# Reading a nanobody interface with a plasmid stabilization protein

The target, a plasmid stabilization protein from Roseateles: MKVCLHVEAQSDLLSIRKYIAARNQRRASSFVRELLDKIEGLAQMGDSFPVIARYARSGLRRRIHGNYQIIYRVFEEENTVDVLYVLHTSRDNVAFLAAWE

The starting nanobody (VHH): EVQLVESGGGLVQPGGSLRLSCAASGFTFFLFYMSWVRQAPGKGLEWIGRISYAGTTDYNPSLKSLVTISRDNSKNTLYLQMNSLRAEDTATYYCAREDQRKGSTDYIWGQGTTVTVSS

A model of the two together, with the target as the first chain:
């Protein structure tokens, strides 16, 4: 199964790298690599992480790594895993995800 | 401007080894899959393999035992190690950037480096 990054997820990964690098350049690189490992693992494990109940009709799921969540969806018909966002595990992501309803 | 520049090609004896490099610039290297492709004289393109963001590789089964793809994201460089080279491995070798973004089928190709395997 192919893992596709949406433009927003690419931008998120760049922002995360910059944010951490302001305090620790080496940790910024290692953490982004850990996130990319978790993203790539979705090709084999796309059904292994919870559906987000509010967005269940859209099939949105999340995988947690550290203080970040990888928001993705499995497209069985295209044989792809679409990674939409990589967001801090802050309380309120409703505005980011509203378009998925 | 997106650029991919291959180097390390040349003349090598049968049974020899060679390491090719691909220097990438003009884009955020760690966010892309990278590939190696070759074209022997008078032949079509042959896919060698691909490497993911984190370093997971996928190879053409017919070449798997002969090649190793690696990348150094800190140097924006892609590598191809080739071993036990034969005359039929004579080709121009290209690196390519695969766009994994939703809906994209874009490939960006380098200019290639020529490997000649001859006694």
């Amino acid at each position: 199964m192919k893992v596709c990054l949406h433009v927003e997820a690419q931008s998120d990964l760049l922002s995360i790298r910059k944010y951490i690098a302001a305090r620790n350049q080496r940790r910024a690189s290692s953490f982004v690599r850990e996130l990319l490992d978790k993203i790539e693992g979705l090709a084999q494990m796309g059904d292994s992480f919870p559906v987000i109940a509010r967005y269940a009709r859209s099939g949105l799921r999340r995988r947690i790594h550290g203080n970040y969540q990888i928001i993705y969806r499995v497209f069985e018909e295209e044989n792809t895993v679409d990674v939409l966002y990589v967001l801090h595990t802050s309380r309120d992501n409703v505005a980011f995800l509203a378009a998925w309803e | 401007e997106v650029q991919l520049v291959e180097s390390g090609g040349g003349l090598v004896q049968p049974g020899g080894s060679l390491r090719l490099s691909c220097a990438a610039s003009g884009f955020t290297f760690f966010l892309f899959y990278m590939s190696w492709v070759r074209q022997a004289p008078g032949k079509g393109l042959e896919w060698i393999g691909r490497i993911s963001y984190a370093g997971t590789t996928d190879y053409n089964p017919s070449l798997k035992s002969l090649v190793t793809i690696s990348r150094d994201n800190s140097k924006n460089t892609l590598y191809l190690q080739m071993n036990s080279l034969r005359a039929e491995d004579t080709a121009t070798y290209y690196c390519a950037r695969e766009d994994q973004r939703k809906g994209s089928t874009d490939y960006i190709w380098g200019q290639g480096t020529t490997v000649t395997v001859s006694s």

The site spans target helices, which carry Q10, L14, R17, L36 and E40, and target strands, which carry K2, V3, L5, F75 and D82. The binder reaches it with three loops, CDR1, CDR2 and CDR3. Numbering is sequential along each chain, not by an antibody scheme.

Every structure and binding outcome here is computed rather than measured. Each mutant is made from the best design so far, called the parent sequence, and compared with it. Substitutions are always in the binder.

## CDR1 and CDR2 along the helices

Binder Y53 rests against target L5, L36 and E40, and its backbone hydrogen bonds to E40. Does Y to N at position 53 make a better, worse or equivalent binder?

A worse one, by prediction, and no reliable pose emerges. Small, polar asparagine probably cannot replace an aromatic ring against the two leucines.

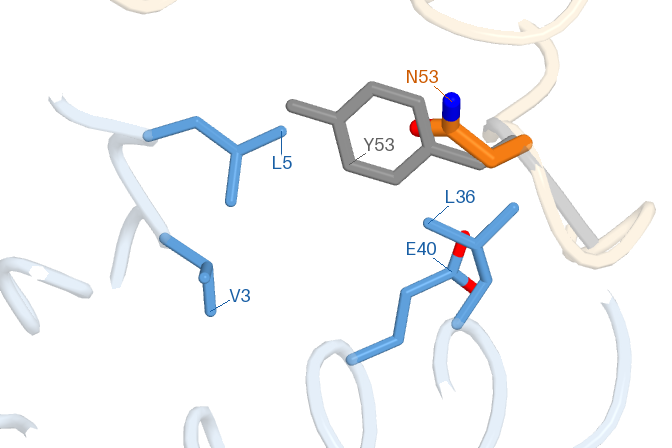
Y to N at position 53, overlaid on the parent pose, with the old side chain gray, the new one orange, and target V3, L5, L36 and E40 blue. Only one of the repeated predictions is pictured each time, with dashes for its possible hydrogen bonds; some don't hold up in repeat predictions, and the text doesn't count them.

Binder F30 touches target L14, R17, V32 and L36, while binder S52 hydrogen bonds to target E40. Is F to M at position 30 with S to N at position 52 beneficial, detrimental or neutral?

Detrimental to predicted binding. The mutant cannot be placed with confidence, and either substitution could be responsible.

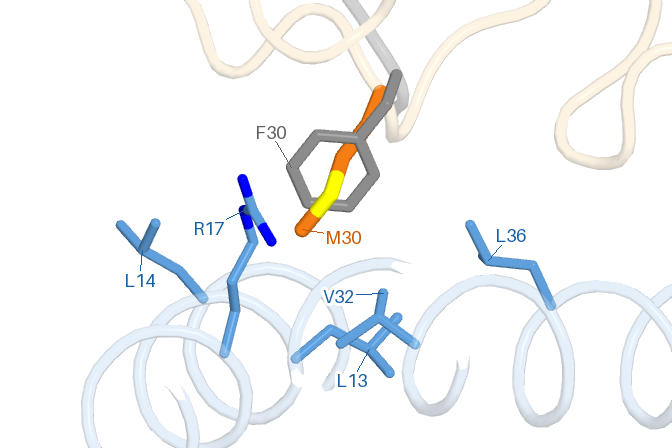
F to M at position 30, beside target L14, R17, V32 and L36.

Binder T28 only grazes target L14. True or false: T to L at position 28 weakens binding?

True, it is predicted to bind less tightly. Its pose is uncertain, and the marginal original contact does not explain the loss.

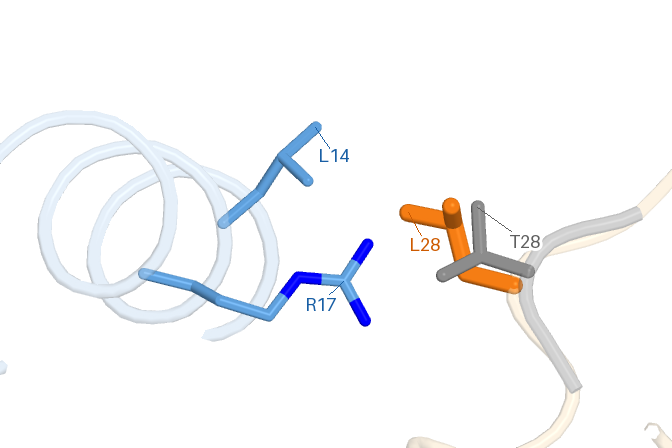
T to L at position 28, near target L14 and R17.

## Charged patches and the target strands

Binder F30 lies against target L14, R17, V32 and L36. Binder K102 touches target H6, F75 and D82 and forms salt bridges with E78 and D82. Is the binder better, worse or equivalent with F to E at position 30 and K to R at position 102?

Better in the prediction, and both substitutions enter the parent sequence. E30 trades the ring's packing for a salt bridge with target R17. R102 keeps both salt bridges and lies against target F75, despite the like charge of target R73 nearby. Elsewhere, binder L31 shifts from target L13 to L36, and binder F32 and Y33 meet target Q10 and K2 respectively. Better charge pairing is a plausible reason, though neither substitution can be credited alone.

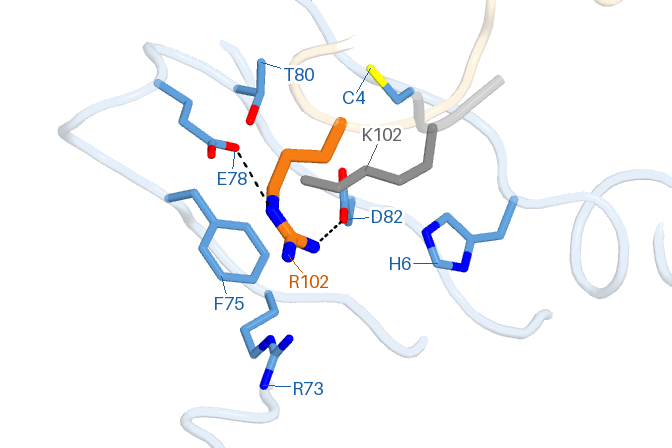
K to R at position 102, among target R73, F75, E78 and D82.

Binder R50 just brushes target K2, while binder R102 pairs with target E78 and D82. Which describes R to D at position 50 with R to V at position 102: beneficial, detrimental or neutral?

Strongly detrimental, as modelled, with no dependable pose. Valine cannot form salt bridges, which may account for the loss, but the charge reversal at position 50 could also matter.

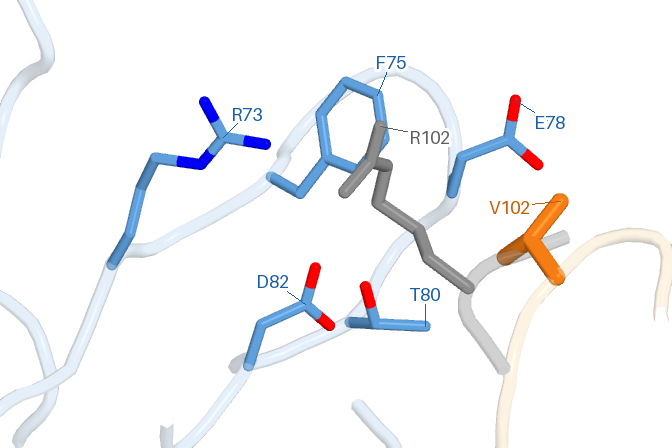
R to V at position 102, facing target F75, E78 and D82.

Binder Y33 leans on target K2 and hydrogen bonds to the backbone of target V3. The backbone of binder D99 bonds to target K2. True or false: Y to N at position 33 with D to S at position 99 loosens binding?

True, predicted binding is far weaker, and the pose is unresolved. Asparagine may be too short to reach the strand, and serine may alter the shape of CDR3.

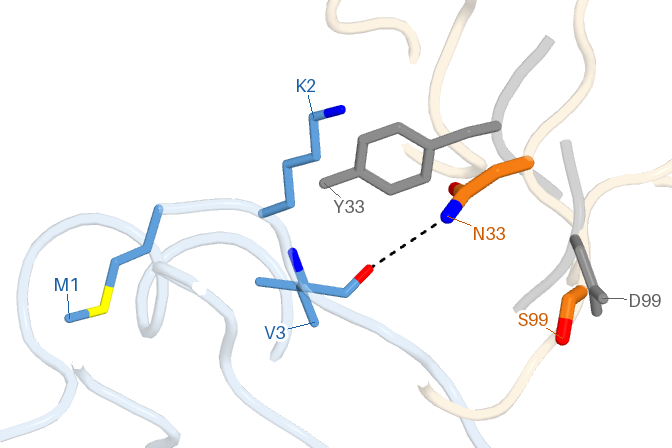
Y to N at position 33 and D to S at position 99, near target M1, K2 and V3.

Binder Y33 contacts target K2 and V3, and binder R102 bridges target E78 and D82. Do Y to F at position 33 and R to A at position 102 give a better, worse or equivalent binder?

A far worse one is predicted, without a trustworthy pose. Phenylalanine lacks the hydrogen bonding hydroxyl and alanine lacks the charge, so either or both losses could be the cause.

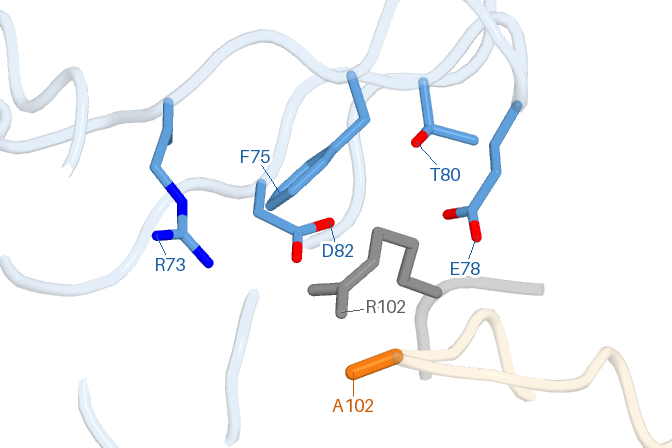
R to A at position 102, overlaid on the parent pose beside target F75, E78 and D82.

Binder Y53 now hydrogen bonds to the backbone of target V3 and nestles against target L5, L36 and I39. Binder D99 bonds through its backbone to target K2. Is Y to L at position 53 with D to F at position 99 beneficial, detrimental or neutral?

Very detrimental to computed binding, and no convincing pose is found. Like asparagine, leucine lacks tyrosine's ring and hydroxyl, which may be the problem, although position 99 could share the blame.

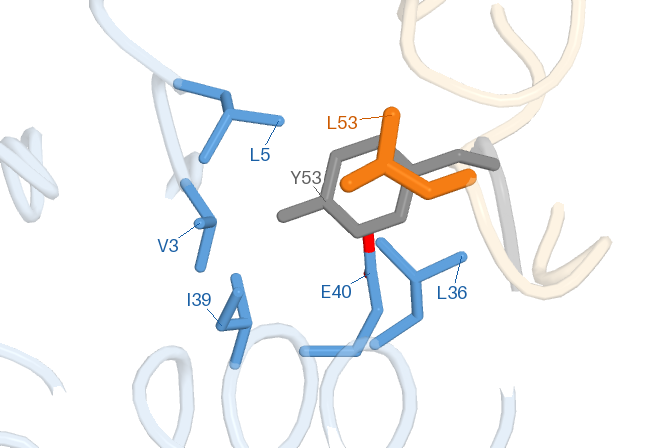
Y to L at position 53, among target V3, L5, L36 and I39.

Binder R102 sits against target F75 and pairs with target E78 and D82. True or false: R to Y at position 102, on its own, reduces affinity?

True, predicted affinity falls sharply, and the placement becomes uncertain. This lone substitution suggests that a neutral ring is a poor replacement for a positive charge beside two carboxylates.

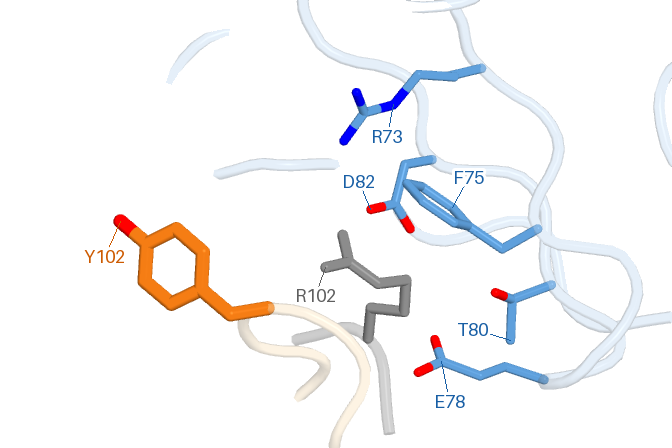
R to Y at position 102, overlaid on the parent pose near target F75, E78 and D82.

## Around target Q10, L14 and E40

Binder L31 contacts target Q10, L14 and L36, and binder F32 also touches Q10. Are L to Q at position 31 and F to W at position 32 better, worse or equivalent for binding?

Far worse, according to the prediction, which settles on no clear pose. Glutamine may be too polar for the leucines, or tryptophan too bulky for its place.

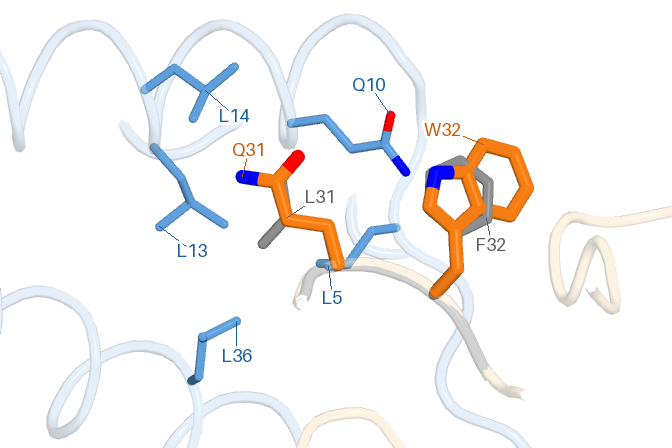
L to Q at position 31 and F to W at position 32, overlaid on the parent pose by target Q10, L14 and L36.

Binder L31 lies against target Q10, L14 and L36, while binder R102 holds the target's acidic pair. Is L to K at position 31 with R to N at position 102 beneficial, detrimental or neutral?

Highly detrimental in the model, with no reliable pose. Placing a charge among leucines and removing one from the acidic patch are both likely costs.

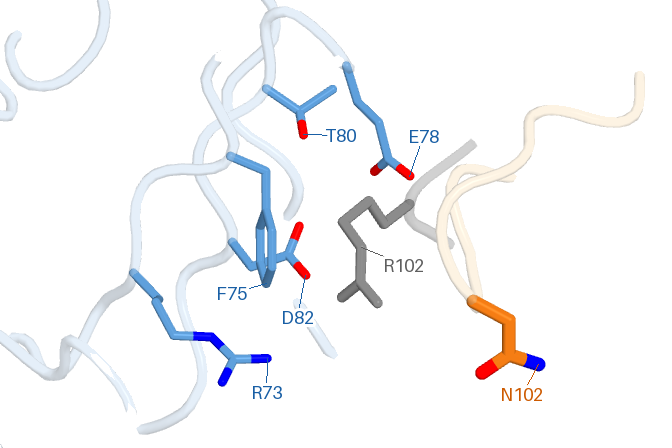
R to N at position 102, overlaid on the parent pose with target F75, E78 and D82.

Binder T56 hydrogen bonds to target E40. True or false: T to S at position 56 makes binding less tight?

False; it is predicted to bind more tightly and becomes the parent sequence. S56 keeps the bond to target E40. Binder Y53 loses target I39 but gains packing with target V3 and a hydrogen bond to the backbone of target L5. Removing a methyl group may let CDR2 settle closer to the strand.

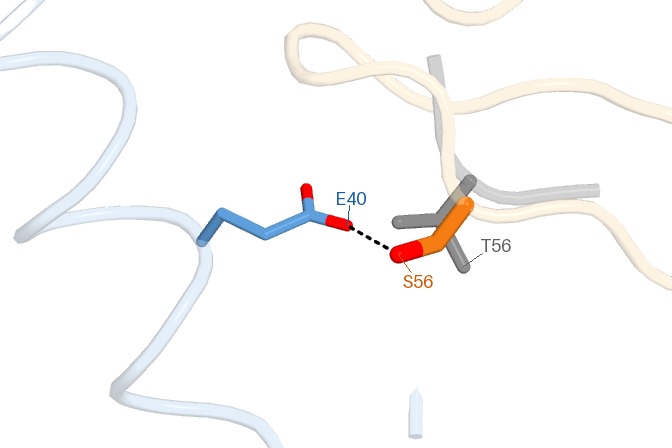
T to S at position 56, beside target E40.

Binder L31 now touches target L5, Q10, L14 and L36, with a backbone hydrogen bond to Q10. Binder D99 still bonds to target K2. Do L to H at position 31 and D to Y at position 99 leave the binder better, worse or equivalent?

Far worse, as computed, and its position is in doubt. Histidine may be too polar here. Every mutant that replaces D99 fares badly, but each carries another substitution too.

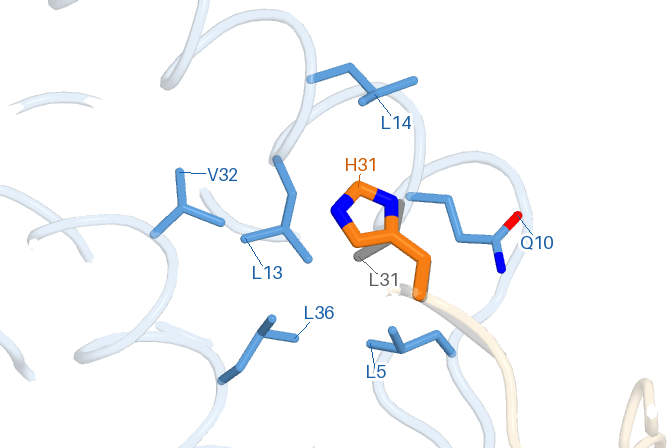
L to H at position 31, overlaid on the parent pose among target L5, Q10, L14 and L36.

Binder T28 makes only glancing contact with target L14. Is T to I at position 28 beneficial, detrimental or neutral?

Detrimental to predicted binding, even though I28 now packs against target L14. The contacts do not explain this, but leucine and isoleucine have both done worse than threonine here.

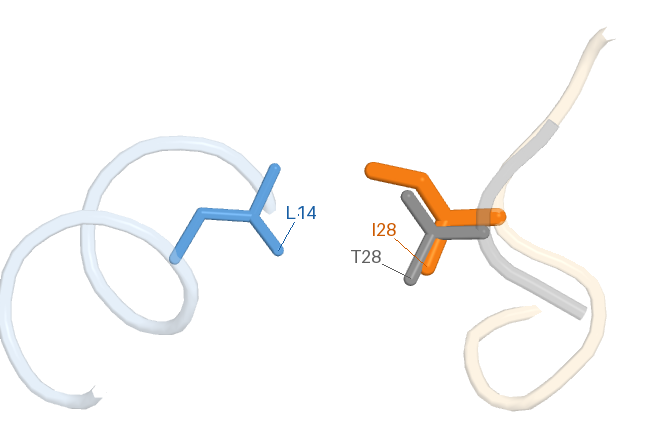
T to I at position 28, next to target L14.

Binder L31 sits among target L5, Q10, L14 and L36. True or false: L to F at position 31 weakens binding?

False; modelled binding is tighter, and F31 is carried forward. The ring keeps those neighbors and also reaches target L13, although the backbone bond to Q10 is gone. Binder Q100 gains a hydrogen bond to the backbone of target L5, while binder Y53 loses its own. A larger nonpolar side chain probably fills this leucine-rich patch better, consistent with the poor showing of mutants carrying Q, K or H here.

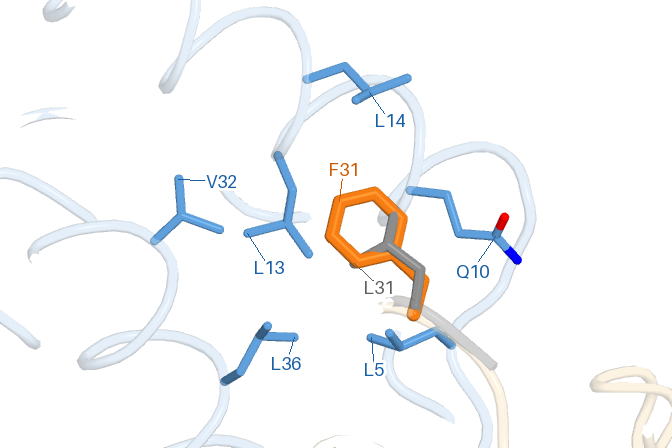
L to F at position 31, among target L5, Q10, L13, L14 and L36.

## The CDR2 and CDR3 contacts

Binder S56 hydrogen bonds to target E40, and binder Q100 touches target L5 and bonds to its backbone. Is a mutant with S to D at position 56 and Q to Y at position 100 better, worse or equivalent?

Far worse in predicted binding. D56 makes no lasting contact, perhaps because target E40 repels it. Y100 lies against target C4, H6 and D82 and hydrogen bonds to D82. Meanwhile, binder D99 loses its bond to target K2, and binder R102 loses its salt bridge to target E78. The new contacts apparently fail to repay those lost.

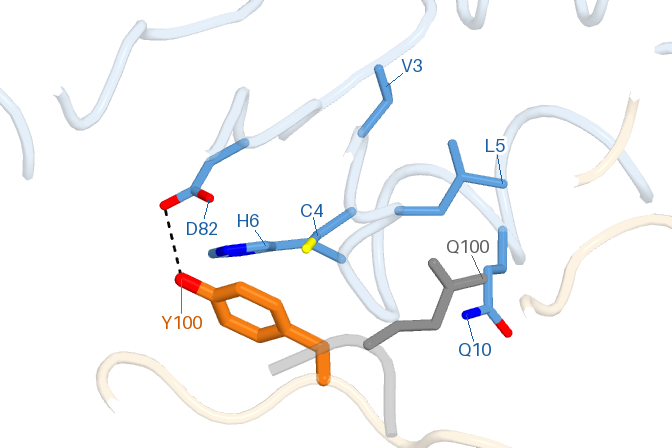
Q to Y at position 100, near target C4, L5, H6 and D82.

Binder S52 and S56 both hydrogen bond to target E40. Is S to A at position 52 with S to R at position 56 beneficial, detrimental or neutral?

Beneficial, by prediction, so both join the parent sequence. A52 rests against target E40, while R56 bonds to E40 through its backbone and lies along target E40 and Q44. Binder Y53 regains its bond to the backbone of target L5, and binder E30 touches target L36. Packing and backbone bonds seem to make up for the lost hydroxyls, though the two substitutions' shares are unknown.

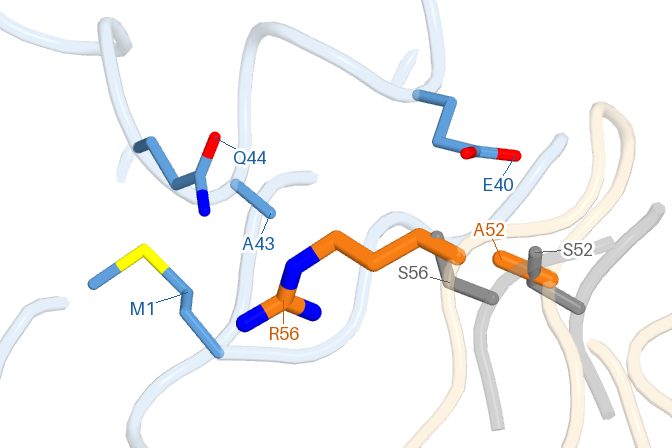
S to R at position 56 and S to A at position 52, with target M1, E40, A43 and Q44.

Binder R56 contacts target E40 and Q44. Binder R102 touches target F75 and T80 and pairs with E78 and D82. True or false: R to S at position 56 with R to W at position 102 lowers affinity?

True, it is expected to bind less tightly. S56 hydrogen bonds to target E40 but does not reach Q44. W102 packs against target F75, E78 and T80 without salt bridges. The missing charge at 102 is a likely cause, as with tyrosine, though position 56 may contribute.

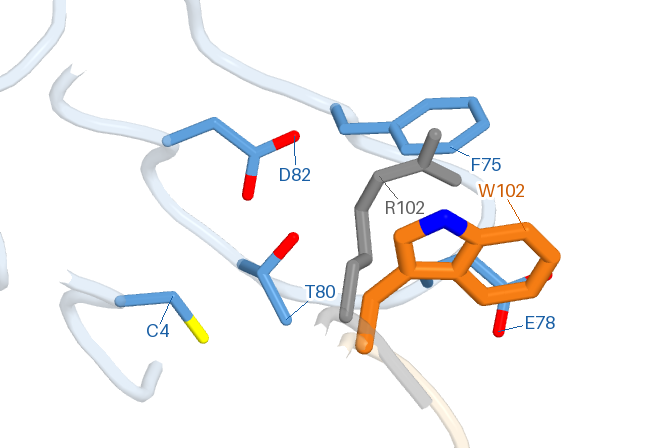
R to W at position 102, beside target F75, E78, T80 and D82.

## The whole interface

The best design overall: EVQLVESGGGLVQPGGSLRLSCAASGFTFEFFYMSWVRQAPGKGLEWIGRIAYAGRTDYNPSLKSLVTISRDNSKNTLYLQMNSLRAEDTATYYCAREDQRRGSTDYIWGQGTTVTVSS

It differs from the start by E30, F31, A52, R56 and R102. It is predicted to bind far better, with a confidently modelled interface.

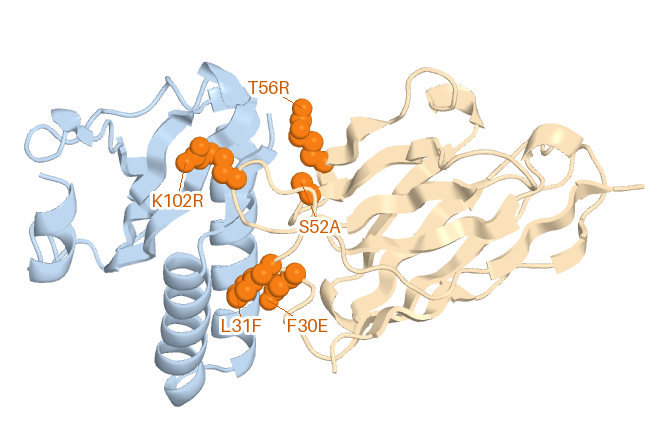
The final complex, with the target pale blue, the binder pale orange and the side chains that differ from the start as orange spheres.

The predictions favor aromatic residues against the target's leucines: phenylalanine at binder position 31, and tyrosine at 53, where it also bonds to the strand backbone. They favor a positive residue at 102, facing target E78 and D82. Arginine there does well together with glutamate at 30, which pairs with target R17.

Around target E40, the favored CDR2 combines backbone hydrogen bonds with a small alanine at 52 and a long arginine at 56. Binder Y33, E98, D99 and Q100 hold the target strand from K2 to L5 through polar contacts and seem worth keeping, although none is tested alone.

The predictions argue against leucine or isoleucine at 28, losing the tyrosine at 53, and a neutral residue at 102. On the weaker evidence of paired substitutions, they also discourage polar or charged residues at 31 and an acid at 56.